The target is the papillomavirus protein E6.

Target sequence: METYRPSNVAEYCAFYNLNFTDVGMRCCFCKAWLNCVELASFHYKSLSLLWRDNNVFACCCQCLRLSAKYEMERFYRCSVKAKIIEDVVQTPLIEIVIRCFHCFALLDLIEKIEHKYRDDSFHLVRHFWRGECRHCCRK

Starting minibinder sequence: MRRRLRRLSPAARRLIRNILDFAAEILETGEPVEFGDDGKGFEADAEFAVDLAKYVRREFQRQN

Predicted complex (target, then binder):
């Protein structure tokens, strides 16, 4: 028996022939139902769905922010200037996965290059690189 | 153990309880949670979830 489990919200909707506005998912942390704005936010951040015993979960914005803040405060290791991160990681900047330490949004190349222009740093938190997305950049 | 605790809202208490329930679920299944592309984004095990609940309690008790 073939079992296919969509890995993101768009694939889920396509597989089950649902409109994005009609799909419901719960947050894995707080168990609250996500409204369509929160689901769109989760998908925009390129986050993967969680499957537990045929139950699908996403993560609401509040829990993402709380998780990001806790992770940064507890597991911060070091900071590296954006200008040298490619040499440190031995990887082109476009290929270095960096998420926002405020909201977990995935940084695009422009956001990464902006860190260079501002002489900002990226932060190593656990095994992950963190920066600031354009929406959170003013603190 | 006697601590001076600020009042937590019912919403904060529900959030903390739900996070702890999630931690128990992770322990029961033995599978950590991953939200990023194959470990390049974010993951949480039961210990992370338990400590997150403790962190949420502290943060909500400190905010005015």
């Amino acid at each position: 028996m073939e079992t296919y489990r969509p890995s993101n919200v768009a694939e889920y909707c396509a597989f089950y022939n649902l409109n994005f506005t009609d799909v419901g998912m719960r947050c894995c942390f707080c168990k609250a139902w996500l409204n369509c704005v929160e689901l769109a936010s989760f998908h925009y951040k390129s986050l993967s769905l969680l499957w537990r015993d045929n139950n699908v979960f996403a993560c609401c914005c509040q829990c993402l922010r709380l998780s990001a803040k806790y992770e940064m405060e507890r597991f911060y290791r070091c900071s590296v200037k954006a200008k040298i991160i490619e040499d440190v990681v031995q990887t082109p900047l476009i290929e270095i996965v960096i998420r926002c330490f405020h909201c977990f949004a995935l940084l695009d190349l422009i956001e990464k290059i902006e860190h260079k222009y501002r002489d900002d740093s990226f932060h190593l938190v656990r095994h992950f690189w963190r920066g600031e997305c354009r929406h959170c950049c003013r603190k | 153990m006697r601590r001076r605790l600020r009042r937590l809202s019912p919403a904060a208490r529900r959030l903390i309880r739900n996070i702890l329930d999630f931690a128990a679920e992770i322990l029961e299944t033995g599978e950590p949670v991953e939200f990023g592309d194959d470990g390049k984004g974010f993951e949480a095990d039961a210990e992370f979830a338990v400590d997150l609940a403790k962190y949420v309690r502290r943060e909500f008790q400190r905010q005015n």

All structures here are modelled, and all effects on binding are predicted from them rather than measured.

## Variant 1: F22->I/G41->I

Is the F22->I/G41->I variant a better binder than the starting design?

Result: No, it is predicted to be poorer, so the start remains the baseline. Neither design can be placed reliably on E6, so contacts cannot show whether the replacement in the first helix (22) or the loop (41) is responsible.

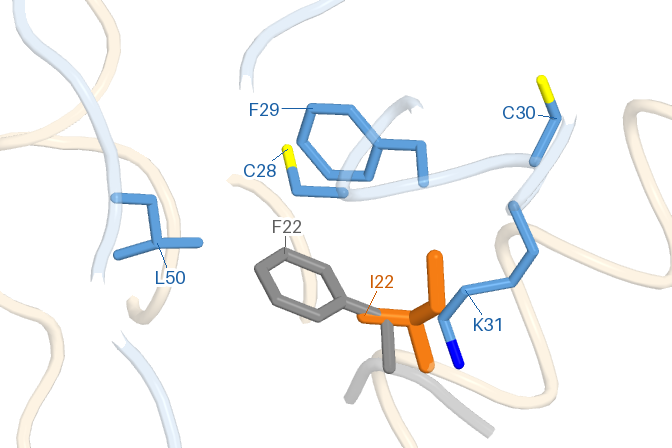
Binder replacement F22->I, with the old side chain in gray, the new one in orange, and target residues including C28, F29 and L50 in blue. These views use one predicted model apiece and draw its polar contacts as dashes; the description keeps to bonds found in a majority of the models.

## Variant 2: L15->M/V56->L

If the baseline acquires L15->M/V56->L, which way does binding move?

Result: Downward, by prediction. Both replacements, one in each binder helix, keep a hydrophobic side chain but alter its shape. Without a dependable binding pose, the cause remains open.

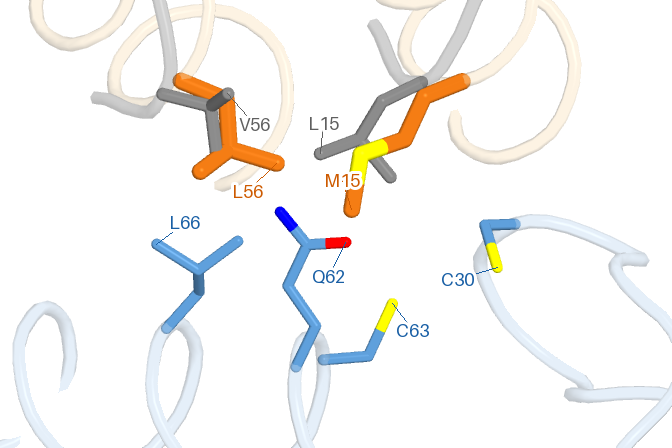
L15->M/V56->L, with target residues C30, Q62, C63 and L66.

## Variant 3: L15->N

How does L15->N compare with the baseline in affinity?

Result: Its predicted affinity falls short. Asparagine is more polar than leucine and less suited to a helix, which may matter, but the modelled complex is too uncertain to say.

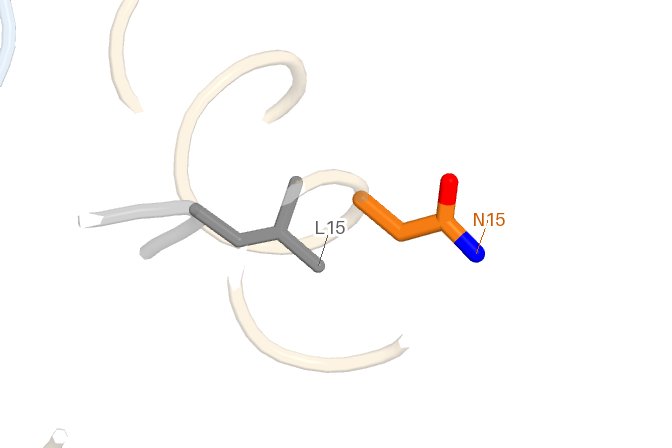
L15->N, with the old binder laid onto the new pose and no target residue close enough to draw.

## Variant 4: E43->G

Would E43->G compromise the binder's hold on E6?

Result: Unlikely; the predicted hold stays about the same, and the replacement is not kept. It removes a charged side chain from the binder's second strand, but neither version has a pose reliable enough to interpret.

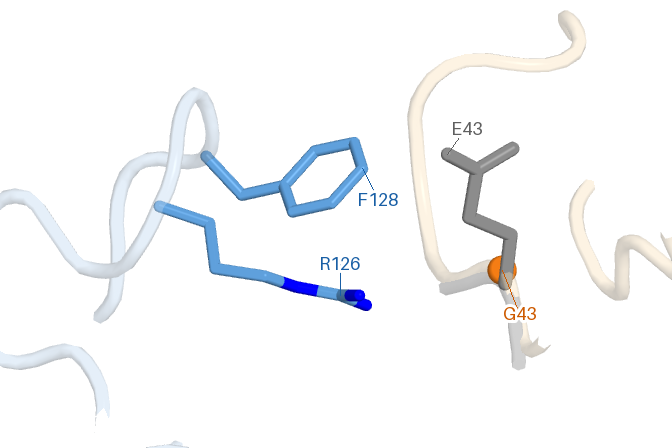
E43->G, with target residues R126 and F128.

## Variant 5: F22->L/L52->F/Y55->F

What does F22->L/L52->F/Y55->F do to the strength of the complex?

Result: It greatly strengthens the predicted complex, and this variant becomes the baseline.

The binder now has a well-defined pose. Its L22, in the first helix, rests against target F29 and R52. In the second helix, binder F52 meets target F29, L66, S67 and Y70, while binder F55 lies against target L66, K69 and Y70. Nonpolar side chains plausibly suit these aromatic rings and long carbon chains, but no single replacement can take the credit.

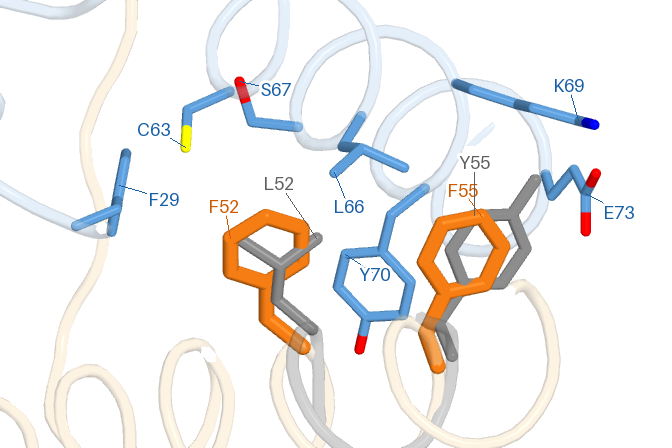
L52->F/Y55->F, with target residues including F29, L66, K69 and Y70.

## Variant 6: F52->L

Is F52->L, a return to leucine, worth keeping for binding?

Result: Yes, predicted binding improves, and it is carried forward.

Binder L52 keeps target F29 and Y70 but lets go of L66 and S67. Nearby, binder F48 gains target E71, and binder F55 trades target L66 for E73. An unfavorable approach between binder E25 and target D53 also disappears. The smaller side chain may let the helix settle better. The previous gain therefore seems to come from F22->L, Y55->F or both.

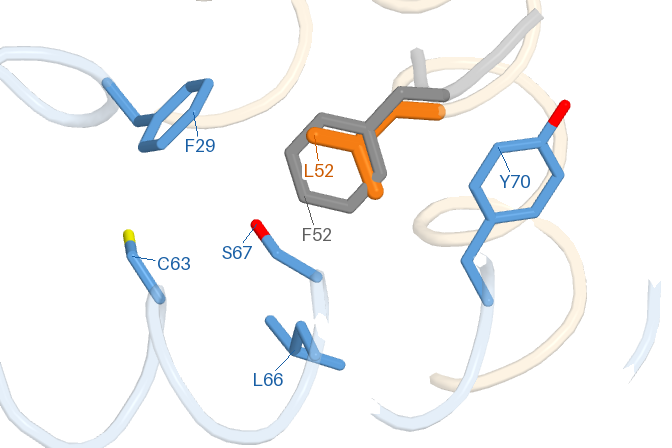
F52->L, with target residues including F29, L66, S67 and Y70.

## Variant 7: E25->D/L52->F

Does E25->D/L52->F make a better binder than the baseline?

Result: No, the prediction is for a poorer one.

Binder D25 preserves the salt bridge to target R52 but sits near the like-charged target D53. Binder F52 again reaches target L66 and S67, while binder F48 loses target E71. This fits a preference for leucine at 52, although the aspartate may contribute too.

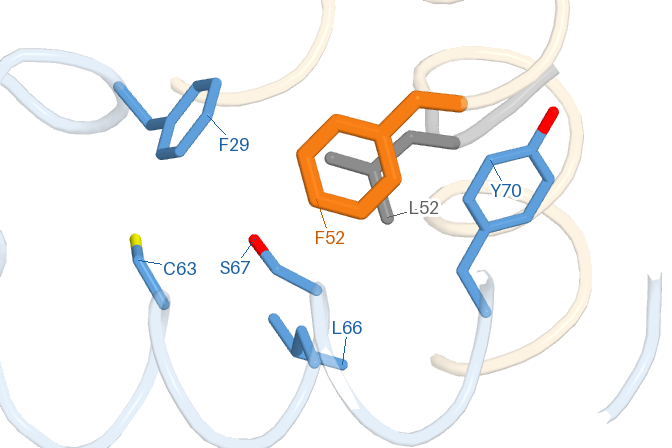
L52->F, with target residues including F29, L66, S67 and Y70.

## Variant 8: F48->W

Suppose the baseline takes on F48->W: where does binding go?

Result: Sharply downward in the model.

Binder F48, in the second helix, nestles among target Y70, E71, F75 and R126. Tryptophan keeps Y70 and F75, reaches F29 and hydrogen-bonds to E71, but loses R126. Binder F42 also loses target F29, and binder G41 loses its backbone hydrogen bond to target R130. The larger ring probably displaces its neighbors.

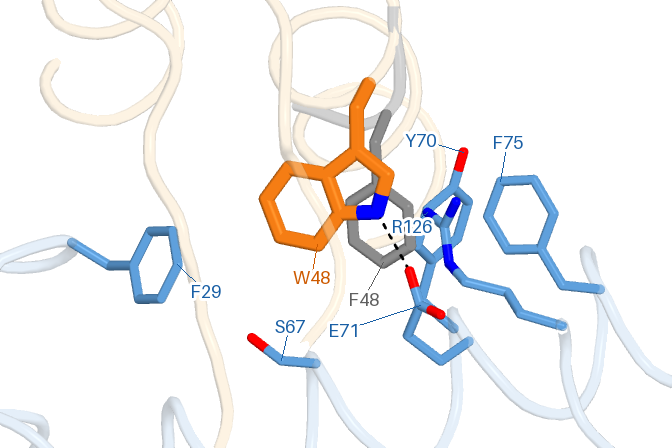
F48->W, with target residues including Y70, E71, F75 and R126.

## Variant 9: F42->I/F48->W/L52->Y

How does the affinity of F42->I/F48->W/L52->Y compare with the baseline's?

Result: It is predicted to fall short.

In the binder's second strand, I42 keeps target F104 but exchanges F29 and S67 for E71. Binder W48 again loses target R126, while binder Y52 adds hydrogen bonds to target C63 and S67. Binder T29 loses its hydrogen bond to target R52. The new polar bonds apparently do not repay the disruption, though the individual effects cannot be separated.

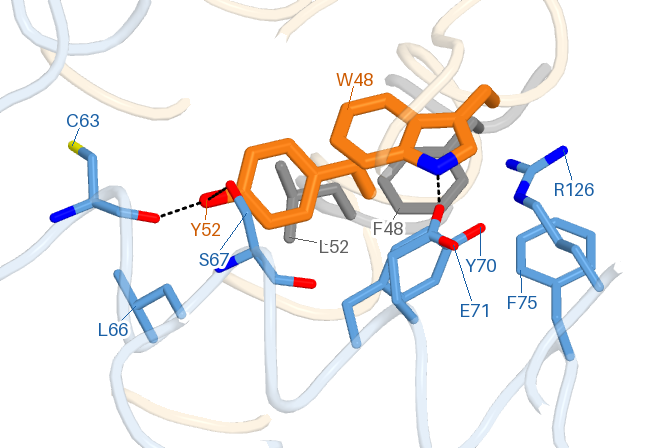
F48->W/L52->Y, with target residues including C63, S67, Y70 and E71.

## Variant 10: L15->F/I26->V/K40->I

Is L15->F/I26->V/K40->I likely to loosen the binder's hold?

Result: Yes, the predicted hold is far weaker.

In the baseline, binder L15 rests on target C30, binder I26 grazes target R52, and binder K40 lies against target V97. The variant has no trustworthy pose to compare. Crowding by the ring at 15 is one possibility, but any of the replacements could be responsible.

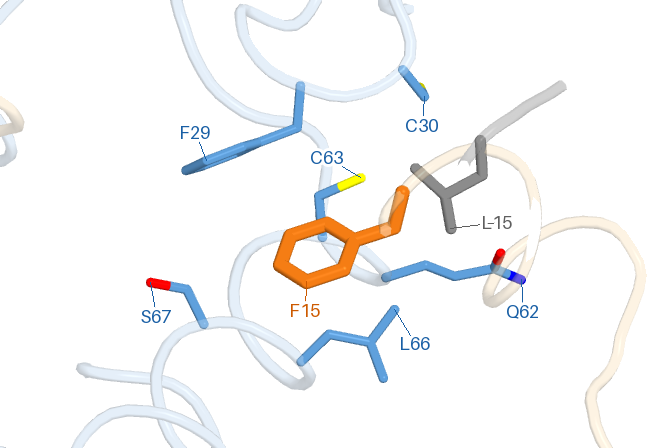
L15->F, with target residues including F29, C30, C63 and L66.

## Variant 11: E34->S/F42->L

What effect does E34->S/F42->L have on the strength of the complex?

Result: It is predicted to strengthen it, and both replacements join the baseline.

Binder position 34, in the first strand, only brushes the target around L50 before and after. Binder L42 touches target F29, S67 and F104, just as phenylalanine does. Elsewhere, binder L22 gains target C28 and binder V56 gains target L66, while binder G36 and G41 lose backbone hydrogen bonds. Leucine may fit more comfortably, but the contacts do not settle which replacement helps.

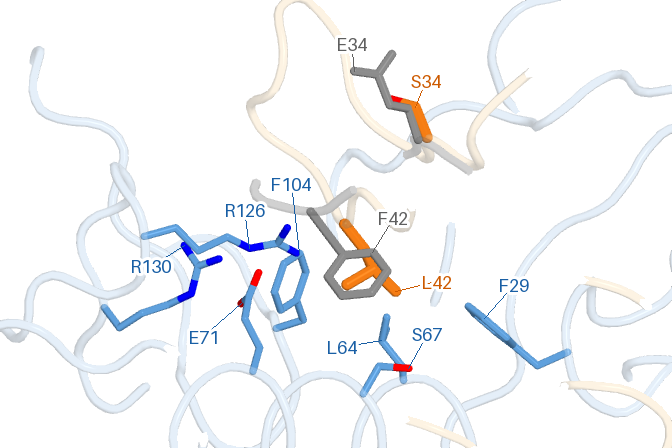
E34->S/F42->L, with target residues including F29, S67 and F104.

## Variant 12: F48->Q/D51->Y

Would F48->Q/D51->Y be worth adopting?

Result: No, predicted binding declines steeply.

Binder Q48 hydrogen-bonds to target Y70 and R126, but of the phenylalanine's packing it retains only target F75. Binder Y51 touches target Y70, as the aspartate does, and extends to R74. Losing the ring at 48 is a plausible cause, though position 51 may share the blame.

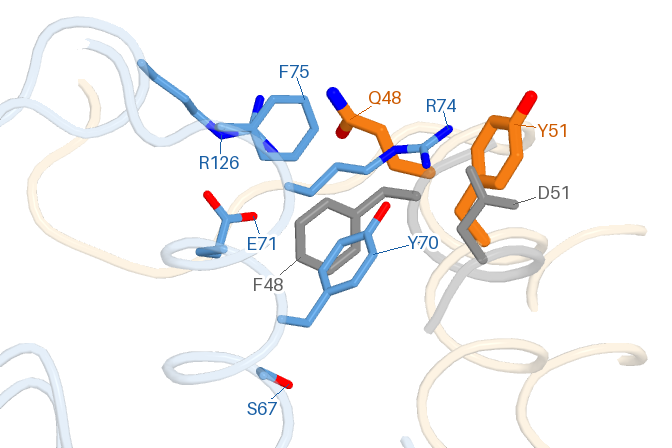
F48->Q/D51->Y, with target residues including Y70, R74, F75 and R126.

## Variant 13: F35->L

Is the F35->L version a better binder than the baseline?

Result: Yes, it is predicted to bind better, and it becomes the baseline.

Binder F35, in the first strand, contacts target C28, F42, L47, L50, A58 and C59, and its backbone pairs with that of target S48. Leucine keeps only target F42 and C59. However, the backbone of binder G36 now bonds to S48, and binder D38 reaches target V97. A smaller side chain may let the adjoining loop sit better, outweighing the lost contacts.

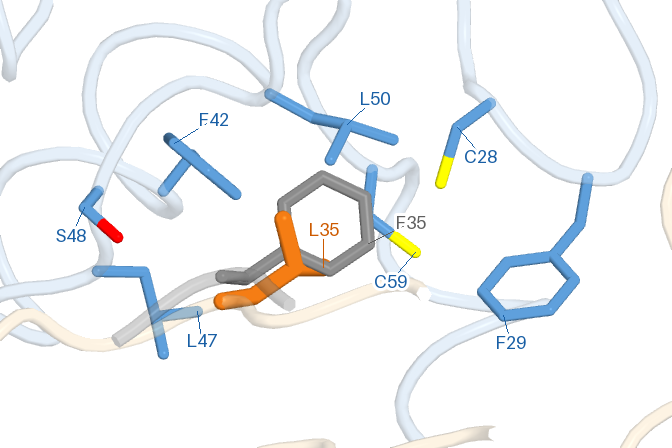
F35->L, with target residues including F42, S48, L50 and C59.

## Variant 14: G39->I

In which direction would G39->I move binding?

Result: Far downward, according to the prediction.

Binder G39, in a loop, only skims target F128, and isoleucine finds no stable partner. Around it, binder D38 loses target V97, binder G41 loses its hydrogen bond to target R130, and binder E43 loses target F128. Glycine probably permits a loop shape that a branched residue resists.

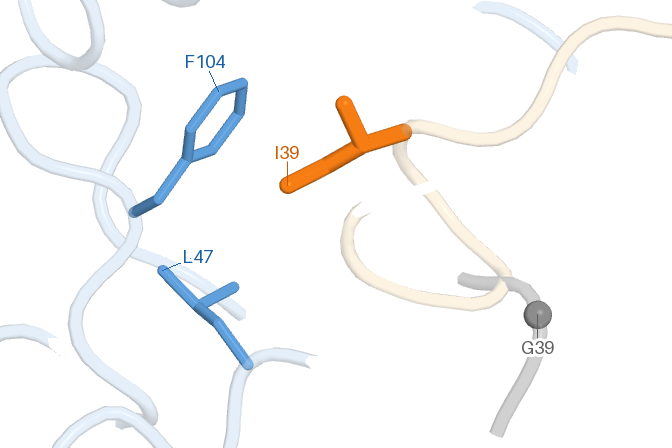
G39->I, with the old binder laid onto the new pose and target residues L47 and F104.

## Variant 15: L42->I

How does L42->I measure up to the baseline in affinity?

Result: Its computed affinity falls far short.

Both side chains touch target F29, S67 and F104, so the direct contacts do not explain the drop. Elsewhere, binder D38 loses target V97 and its salt bridge to R99, and binder F48 loses target E71. Isoleucine branches closer to the backbone, which may shift the strand and its neighbors.

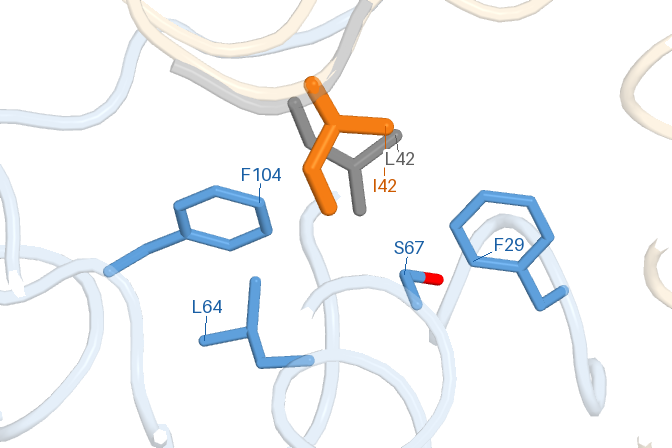
L42->I, with target residues F29, L64, S67 and F104.

## Variant 16: I19->K

Does I19->K put the binder's hold at risk?

Result: Yes, it is expected to compromise it severely.

Binder I19, in the first helix, sits against target F29, a ring also contacted by binder L22, L42 and L52. With lysine, the binder's placement becomes uncertain. The likely reason is the cost of burying a charge in this hydrophobic cluster.

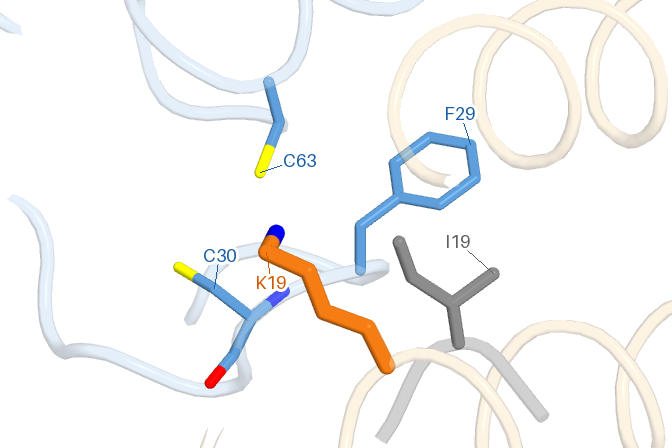
I19->K, with the variant laid onto the earlier design's pose and target residues F29, C30 and C63.

## Variant 17: L22->H

What happens to the strength of the complex with L22->H?

Result: The modelled complex is much weaker.

Binder L22 spans target F29 and R52. Histidine keeps F29 and hydrogen-bonds to the backbone of target C28, but leaves R52. That arginine loses its hydrogen bond to binder T29 and gains a salt bridge with binder E31. The new bonds apparently cannot make up for a polar ring where leucine fits.

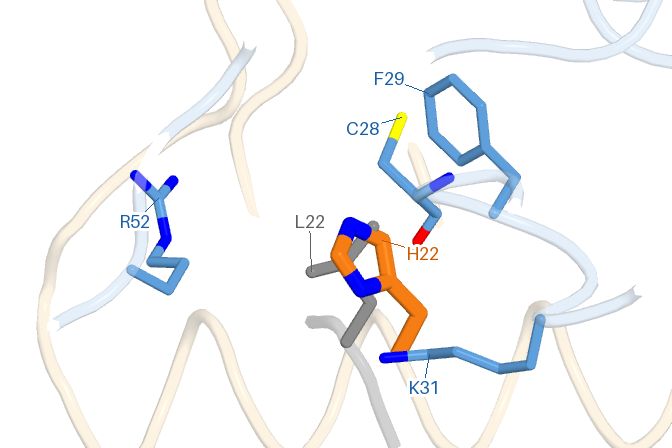
L22->H, with target residues C28, F29, K31 and R52.

## Variant 18: L15->Y/F48->W

For binding purposes, is L15->Y/F48->W worth keeping?

Result: No, predicted binding declines greatly.

In the baseline, binder L15 meets target C30, and binder F48 sits among target Y70, E71, F75 and R126. With both enlarged, no reliable pose emerges. Tryptophan at 48 is already unfavorable alone, so the tyrosine's share is unknown.

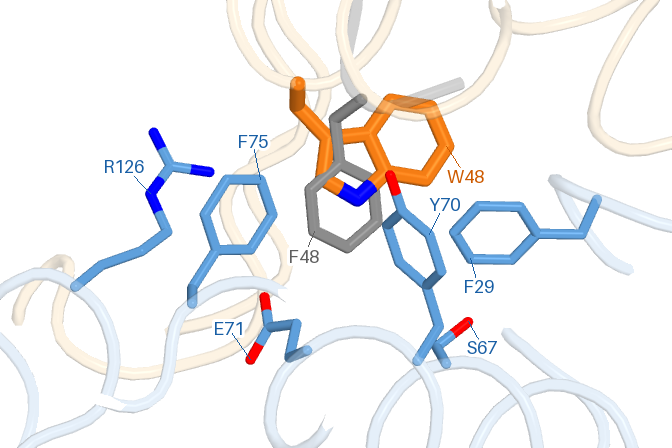
F48->W, with target residues including Y70, E71, F75 and R126.

## What E6 wants from a binder

The best design is variant 13, which carries F22->L/E34->S/F35->L/F42->L/Y55->F and is predicted to bind far better than the start.

Final sequence: MRRRLRRLSPAARRLIRNILDLAAEILETGEPVSLGDDGKGLEADAEFAVDLAKFVRREFQRQN

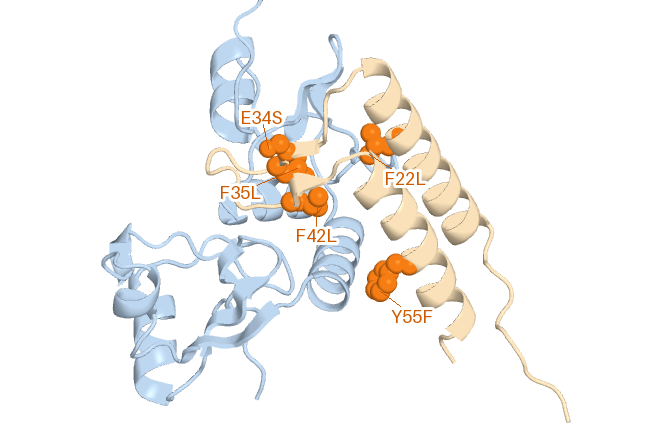
The final complex, with the target in pale blue, the binder in pale orange, and side chains that differ from the start as orange spheres.

The predictions favor aliphatic side chains around target F29, supplied by binder I19, L22, L42 and L52, with binder L15 alongside on target C30. Around target Y70 they favor phenylalanine at binder position 48, and the best design has another at 55. At binder positions 35 and 52, leucine does better than phenylalanine despite touching less of the target.

Polar contacts surround this core: binder E25, D38 and E59 form modelled salt bridges with target R52, R99 and K69, respectively, though none is tested alone. Glycine is favored over isoleucine at binder position 39, probably because it helps the loop reach target V97 and R130.

In the binder, the predictions argue against lysine at 19, histidine at 22, isoleucine at 42 and tryptophan at 48. Every variant that replaces L15 also fares worse. Overall, they favor a snug hydrophobic fit that preserves neighboring contacts over extra bulk or added hydrogen bonds in the core.